The target is carbon monoxide dehydrogenase subunit G from Bacillales.

Target sequence: MATGTHIVEVPVEIENVWDFVSDMEKWAKLVPGYSAHTMIDDKNSTWTFKGNVGVLKKTVEVEITILEWAAPSKVTFELKGISDNFTGNGYFLAESIDAQNTRMTGFLEVTAGGLAGPVLNPIFKPIVPKATQMLTDRVANKIKMVNV

Starting minibinder sequence: DNLKEADRALAAAKEVIDENPDSDDPDMGAIRMLYEALKENRGTATSEMLSAFFLTIITAINLFRMSNQ

Backbone model:
Amino acid sequence: MATGTHIVEVPVEIENVWDFVSDMEKWAKLVPGYSAHTMIDDKNSTWTFKGNVGVLKKTVEVEITILEWAAPSKVTFELKGISDNFTGNGYFLAESIDAQNTRMTGFLEVTAGGLAGPVLNPIFKPIVPKATQMLTDRVANKIKMVNV
Amino acid sequence: DNLKEADRALAAAKEVIDENPDSDDPDMGAIRMLYEALKENRGTATSEMLSAFFLTIITAINLFRMSNQ
């Protein structure tokens, strides 16, 4: 099991932060490795990620389940690998610092399953925090750009 | 075929490692750990384990490269 938590403060009112985060279409392309997603219903979606290293290519399919859209501050979710054996959960949290400033927290937990799990889970420990930081920073930066 | 993919993944990881000998990026640390783990387990790993190593190496390299954009 590996976890990452990243906190960024943005000079944007919480309502505008939430308006961005609550619309998955606004930030889906910011997720590292994003290729496509398909909404099954308002809480369930299938996502496709692609990685390339020279001629080496890997496509990964993931099911995302939104557990709660808790406006204006928190969304919680679970993830499950469709093509590969991993599971996870996470949340995004917005907290008003004052009328014009918001603290954004991203959290992700990922566990590798299957026979490779015991070898891969220790290696996920440095990866997951970086992925969490990258996504949270990308979302925060985009929010700042569209609200300045 | 899985062993061939594993050897290609090892070569790809090694190239990235050699190009970044002093990097302290966590993704680079993970790439080094994956390289050593796959090298150590190559001879005894199941097809499922080799596939999981392949996926994880590709993912780590892509995350590392994205952090430099």

All structures and effects here come from computational assessment of the interface, not from experiment.

The first variant carries Phe54Lys in binder helix 3, where the phenylalanine rests against target Leu56. With this replacement, the target is predicted to find the binder a far tighter partner. Lys54 keeps the Leu56 contact and adds a hydrogen bond to the backbone of target Lys57, although helix 2 loses some contacts. Lysine probably suits the site because its carbon chain can pack while its amine reaches a backbone carbonyl. This variant becomes the current lead.

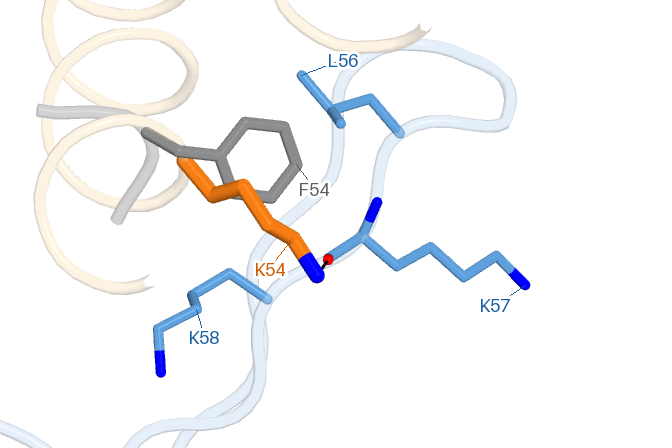
Phe54Lys, with the old side chain in gray, the new one in orange, and target Leu56, Lys57 and Lys58 in blue. In every panel, a dashed line is a polar contact in that particular model; the description keeps to bonds found in a majority of the models.

Asn41His changes a helix 2 residue that has no lasting contact with the target. Per the model, binding moves upward relative to the current lead. His41 only grazes target Val119, but binder Asp27, Ala30 and Met33 regain their contacts with target Lys130, Ile127 and Ile123, while binder Glu48 and Ala52 lose theirs. The benefit may come from how helix 2 settles against the target. His41 is carried forward.

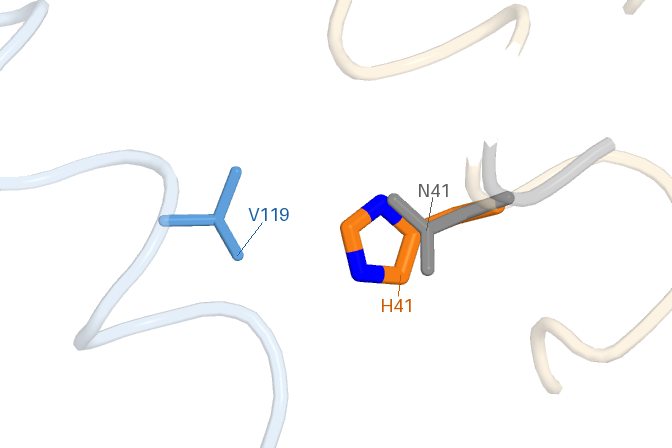
Asn41His beside target Val119, with the old binder laid onto the new pose.

Leu63Phe enlarges a helix 3 residue that lies against target Lys130, Ala131 and Met134. Adding it is expected to make binding weaker. The ring keeps those neighbors and reaches target Ile127, but binder Ala30 loses Ile127, and binder Met49 and Lys54 also give up contacts. The extra bulk probably disturbs the surrounding fit, and Leu63 stays.

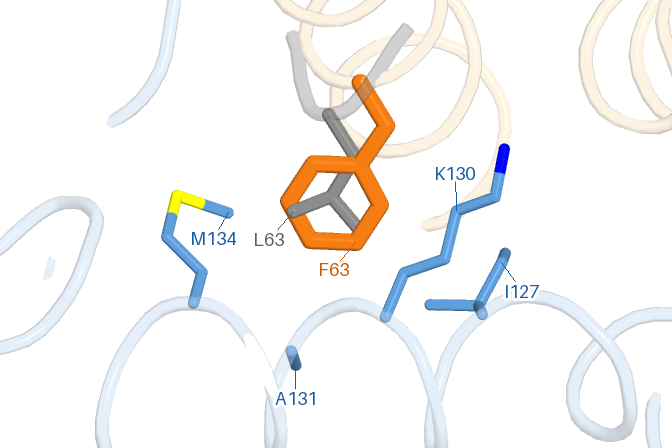
Leu63Phe with target Ile127, Lys130, Ala131 and Met134.

In helix 1, Ala9Gln lengthens a side chain that touches target Leu56. The target is predicted to find this binder an essentially unchanged partner. Gln9 still meets Leu56 and binder Ala12 joins it, while binder Asn62 loses its hydrogen bond to the target backbone. These changes may offset each other, and the current lead stands.

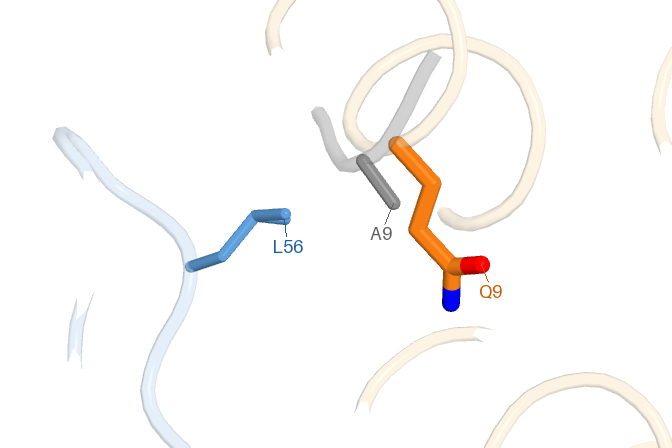
Ala9Gln next to target Leu56.

Leu63Val shortens the helix 3 leucine that contacts target Lys130, Ala131 and Met134. Modelled binding moves downward from the current lead. Val63 just brushes Lys130, and binder Ala30 again loses target Ile127. With both a larger and a smaller hydrophobic residue faring worse, leucine appears well sized for this patch and is retained.

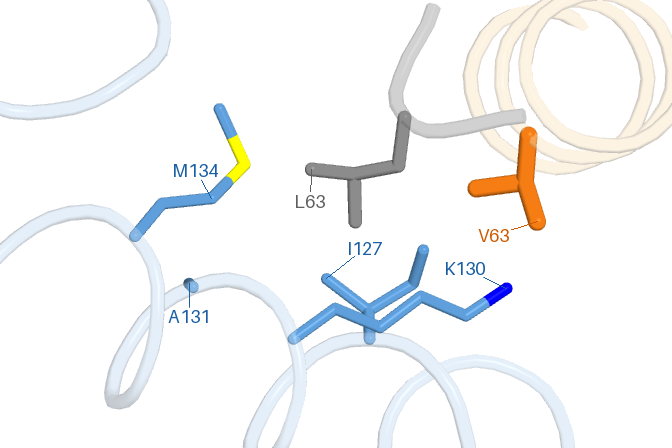
Leu63Val with target Ile127, Lys130, Ala131 and Met134.

Met49Phe replaces a helix 3 residue that sits on Leu115 and Ala116 in a target loop. Predicted binding is about the same. Phe49 touches Ala116 alone, which suggests that the Leu115 contact matters little or that the ring compensates for it. The current lead keeps methionine.

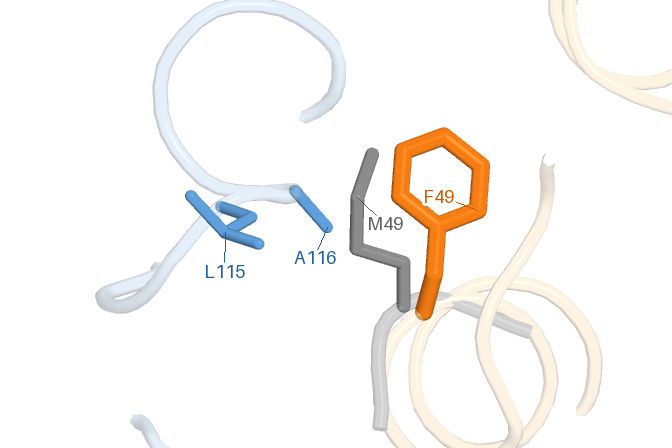
Met49Phe beside target Leu115 and Ala116.

Leu34Lys puts a positive charge in helix 2, where the leucine leans on target Ile123. If it is built in, the target is expected to find the binder a looser partner. Lys34 only skims target Val119 and Pro122, and binder Asp27, Ala30 and Met33 lose their contacts, although helix 3 gains some. A charge is probably hard to accommodate against this nonpolar stretch of target helix. The replacement is dropped.

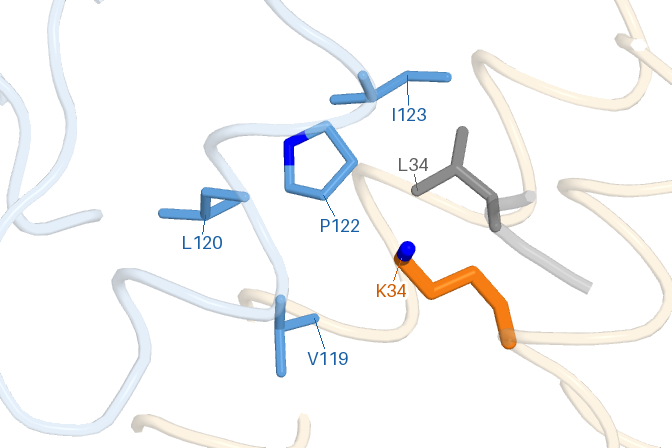
Leu34Lys with target Val119, Leu120, Pro122 and Ile123.

Thr56Met alters a helix 3 residue nestled against target Leu120 and Phe124. Per the model, binding moves sharply downward. Met56 keeps both contacts and adds target Ile123, while binder Ala60 loses target Ile127. A new hydrogen bond from binder Glu48 to target Asn85 does not rescue the variant. The longer side chain may wedge apart closely fitted surfaces, so touching more residues need not mean fitting better. Thr56 stays.

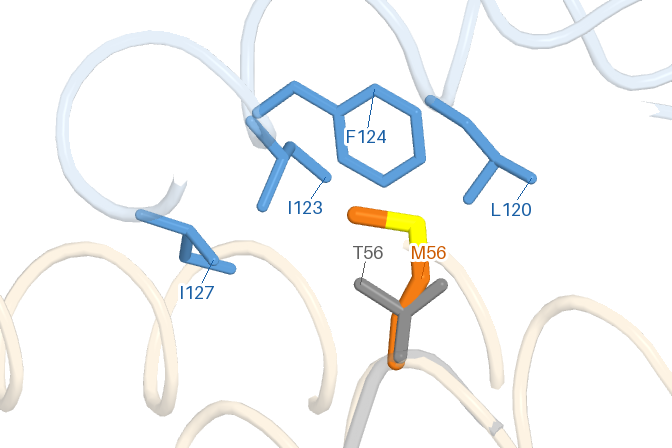
Thr56Met among target Leu120, Ile123, Phe124 and Ile127.

Leu34Asp places a short, acidic side chain at the helix 2 position that contacts target Ile123. Adding it is predicted to make binding far weaker. No reliable bound arrangement emerges, so there are no new contacts to interpret. As with lysine, charge beside a hydrophobic surface is a likely cost, and aspartate also tends to destabilize helices. The current lead is unchanged.

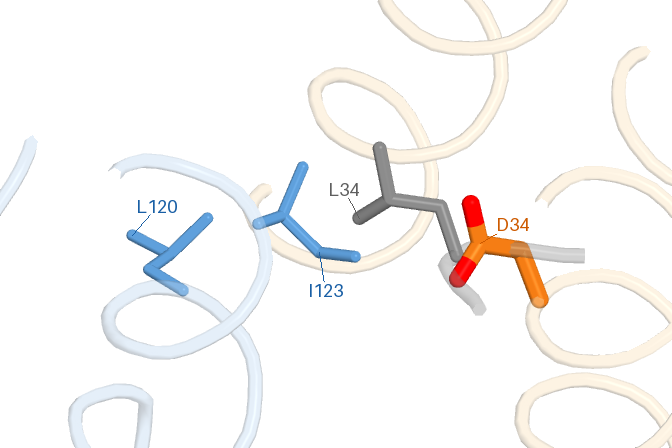
Leu34Asp with target Leu120 and Ile123.

Ser51Lys replaces a helix 3 serine that hydrogen bonds to target Lys58 and Asp84. In the prediction, the target finds this binder a much looser partner. Both bonds disappear, Lys51 makes only glancing contact with Lys58, and binder Ala9 leaves target Leu56. A small hydroxyl can both donate and accept hydrogen bonds, whereas lysine is probably too long here and may be repelled by Lys58. Ser51 is retained.

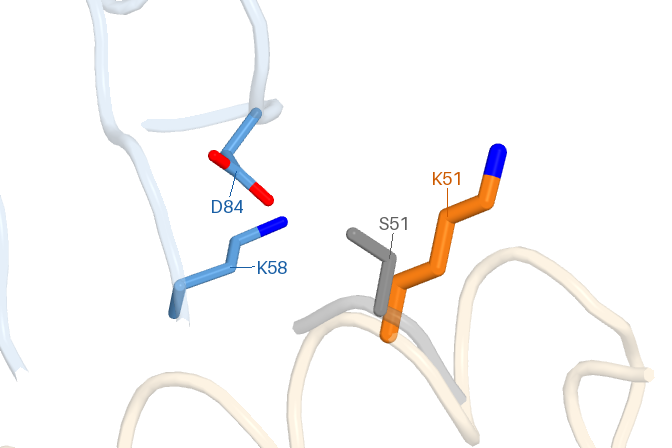
Ser51Lys beside target Lys58 and Asp84.

Thr56Val exchanges a hydroxyl for a methyl group on the helix 3 residue that meets target Leu120 and Phe124. Computed binding moves downward relative to the current lead. Val56 has the same neighbors, so the contacts do not explain the loss. Since valine is close to threonine in shape, the hydroxyl itself may contribute. Threonine is kept.

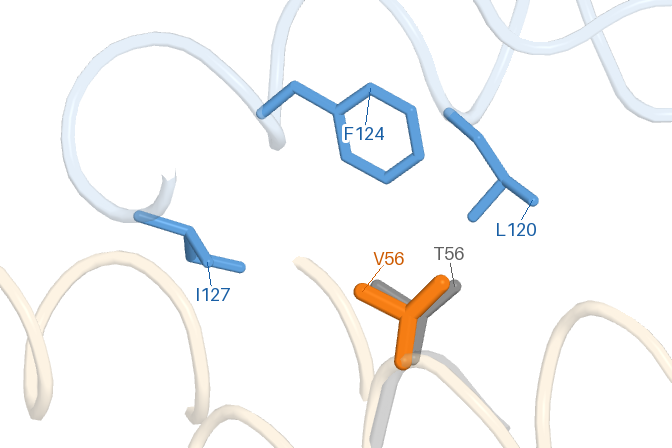
Thr56Val with target Leu120, Phe124 and Ile127.

Asn62Met removes a helix 3 amide that hydrogen bonds to the backbone of target Asn52. This is expected to make little difference to binding. Met62 gives up the bond and settles against target Pro32, while binder Ile58 loses Asn52 and binder Ala12 gains target Leu56. Nonpolar packing seems to make up for the polar contact, and the current lead stands.

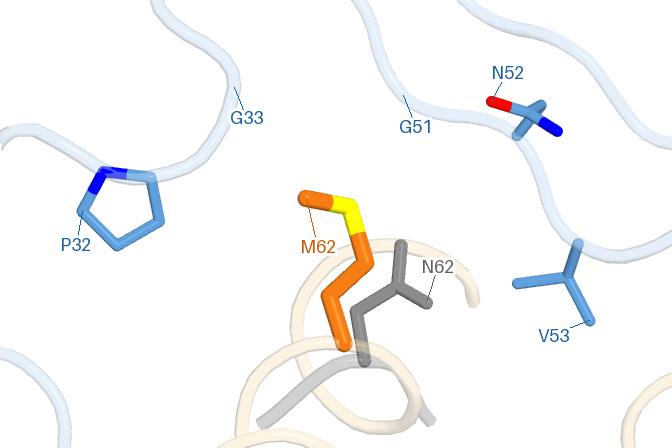
Asn62Met with target Pro32, Gly33, Gly51, Asn52 and Val53.

Asn62Tyr puts an aromatic ring in place of the same amide, which bonds to the backbone of target Asn52. The target is predicted to find the binder much the same partner as before. Tyr62 also rests on target Pro32, with mixed gains and losses elsewhere. The position apparently accepts either hydrogen bonding or packing, and Asn62 remains.

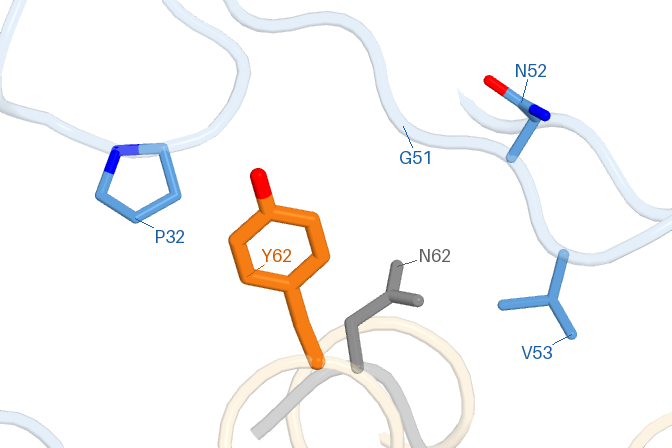
Asn62Tyr with target Pro32, Gly51, Asn52 and Val53.

Leu3Lys changes a residue early in helix 1 that makes no stable target contact. Per the model, binding moves neither up nor down. Lys3 does not engage the target either, which probably explains why the charge is tolerated. It is not carried forward.

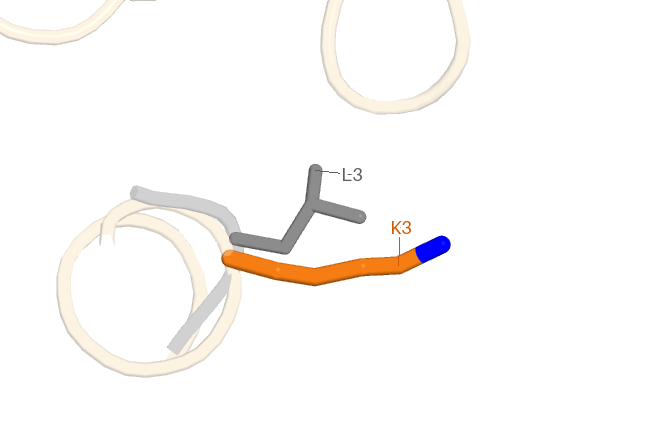
Leu3Lys, with no target residue near enough to be drawn.

Asp27Ile makes a helix 2 residue hydrophobic where the aspartate lies against target Lys130. Adding it is predicted to make binding tighter. Ile27 keeps Lys130 and also reaches target Ile127. Although an acid looks like a natural partner for lysine, the aspartate's contact is one of packing, and isoleucine probably covers the lysine's carbon chain and the adjacent nonpolar surface better. This variant becomes the current lead.

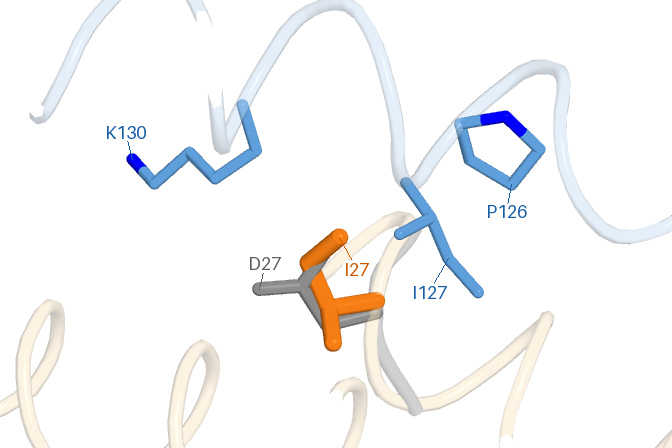
Asp27Ile with target Pro126, Ile127 and Lys130.

Pro26Ile replaces the neighboring helix 2 residue, which only grazes target Pro126. The target is expected to find the binder a practically unchanged partner. Ile26 makes fuller contact with Pro126, but this spot may be too peripheral for the added packing to matter. The binder keeps its proline.

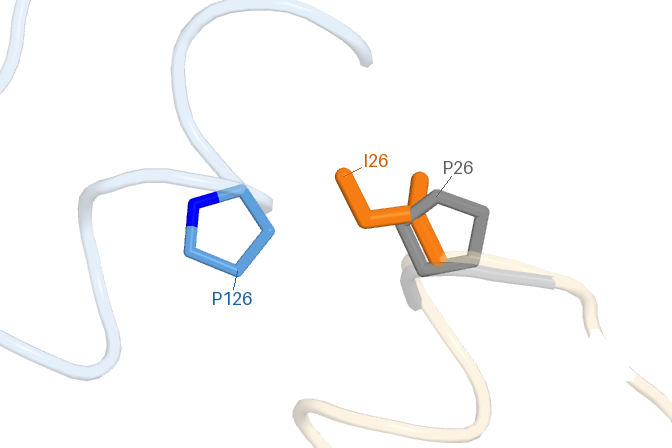
Pro26Ile next to target Pro126.

Leu34Ala trims the helix 2 side chain that rests on target Ile123. Modelled binding stays about level with the current lead. Ala34 still touches Ile123, binder Ala30 gains target Pro126, and binder Ile27 loses target Ile127. Set beside the lysine and aspartate variants, this suggests that remaining nonpolar matters more here than size. Leu34 is kept.

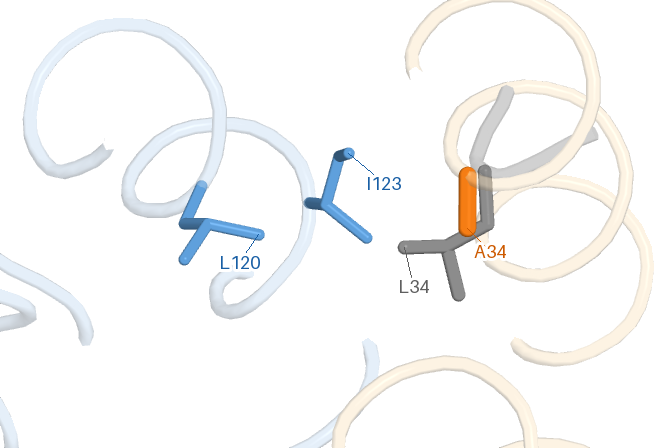
Leu34Ala with target Leu120 and Ile123.

Ser67Val alters a residue near the end of helix 3 that lightly touches target Lys130 and Met134. Adding it should leave predicted binding about the same. Val67 has no persistent target contact, so the serine's faint contacts probably contribute little. The replacement is not adopted.

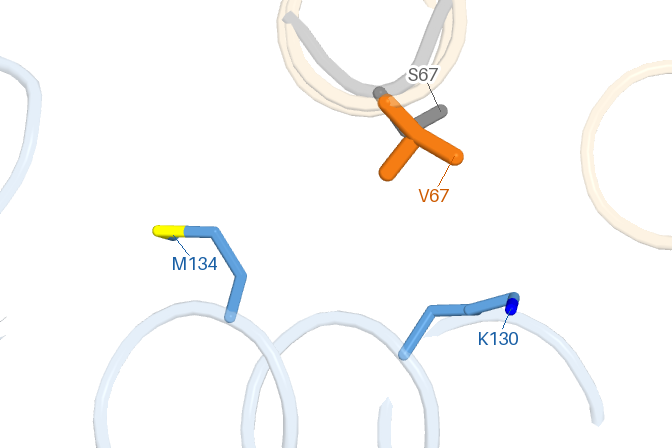
Ser67Val with target Lys130 and Met134.

The best design overall combines Phe54Lys, Asn41His and Asp27Ile. It is predicted to bind far better than the starting minibinder, and its interface is modelled with confidence.

Final sequence: DNLKEADRALAAAKEVIDENPDSDDPIMGAIRMLYEALKEHRGTATSEMLSAFKLTIITAINLFRMSNQ

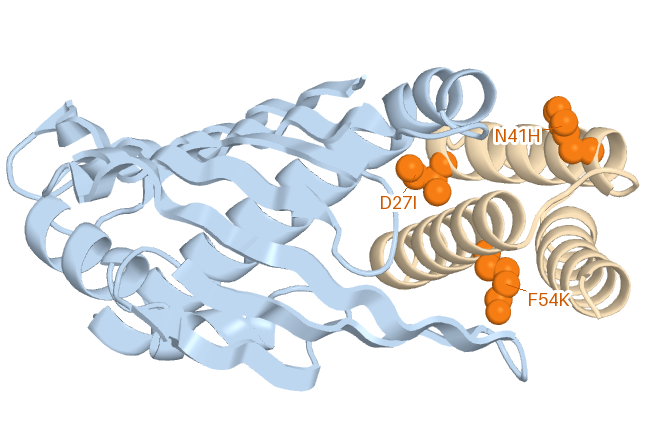
The final complex, with the target in pale blue, the binder in pale orange, and the side chains that differ from the start as orange spheres.

The predictions favor a binder whose helix 3 carries most of the interface. Toward the target's strands and nearby loops, they favor a small hydrogen-bonding serine at binder position 51, facing target Lys58 and Asp84, and a lysine at 54 that both packs against target Leu56 and reaches the backbone of target Lys57. Toward the target's helical surface, fit matters: threonine is preferred at binder position 56 and leucine at 63. Binder Phe53, Leu55, Ile58, Ile61 and Met66 supply further hydrophobic contacts, although no variant tests them.

Along helix 2, the predictions favor nonpolar side chains facing target Ile123, Ile127 and the carbon chain of Lys130, with isoleucine at binder position 27 and leucine or alanine at 34. Histidine is favored over asparagine at 41, perhaps indirectly. Binder positions 3, 9, 26, 49, 62 and 67 tolerate the replacements tried without clear gain. The changes to avoid are a charge of either sign at 34, lysine at 51, methionine or even the similarly sized valine at 56, and either the bulkier phenylalanine or the shorter valine at 63.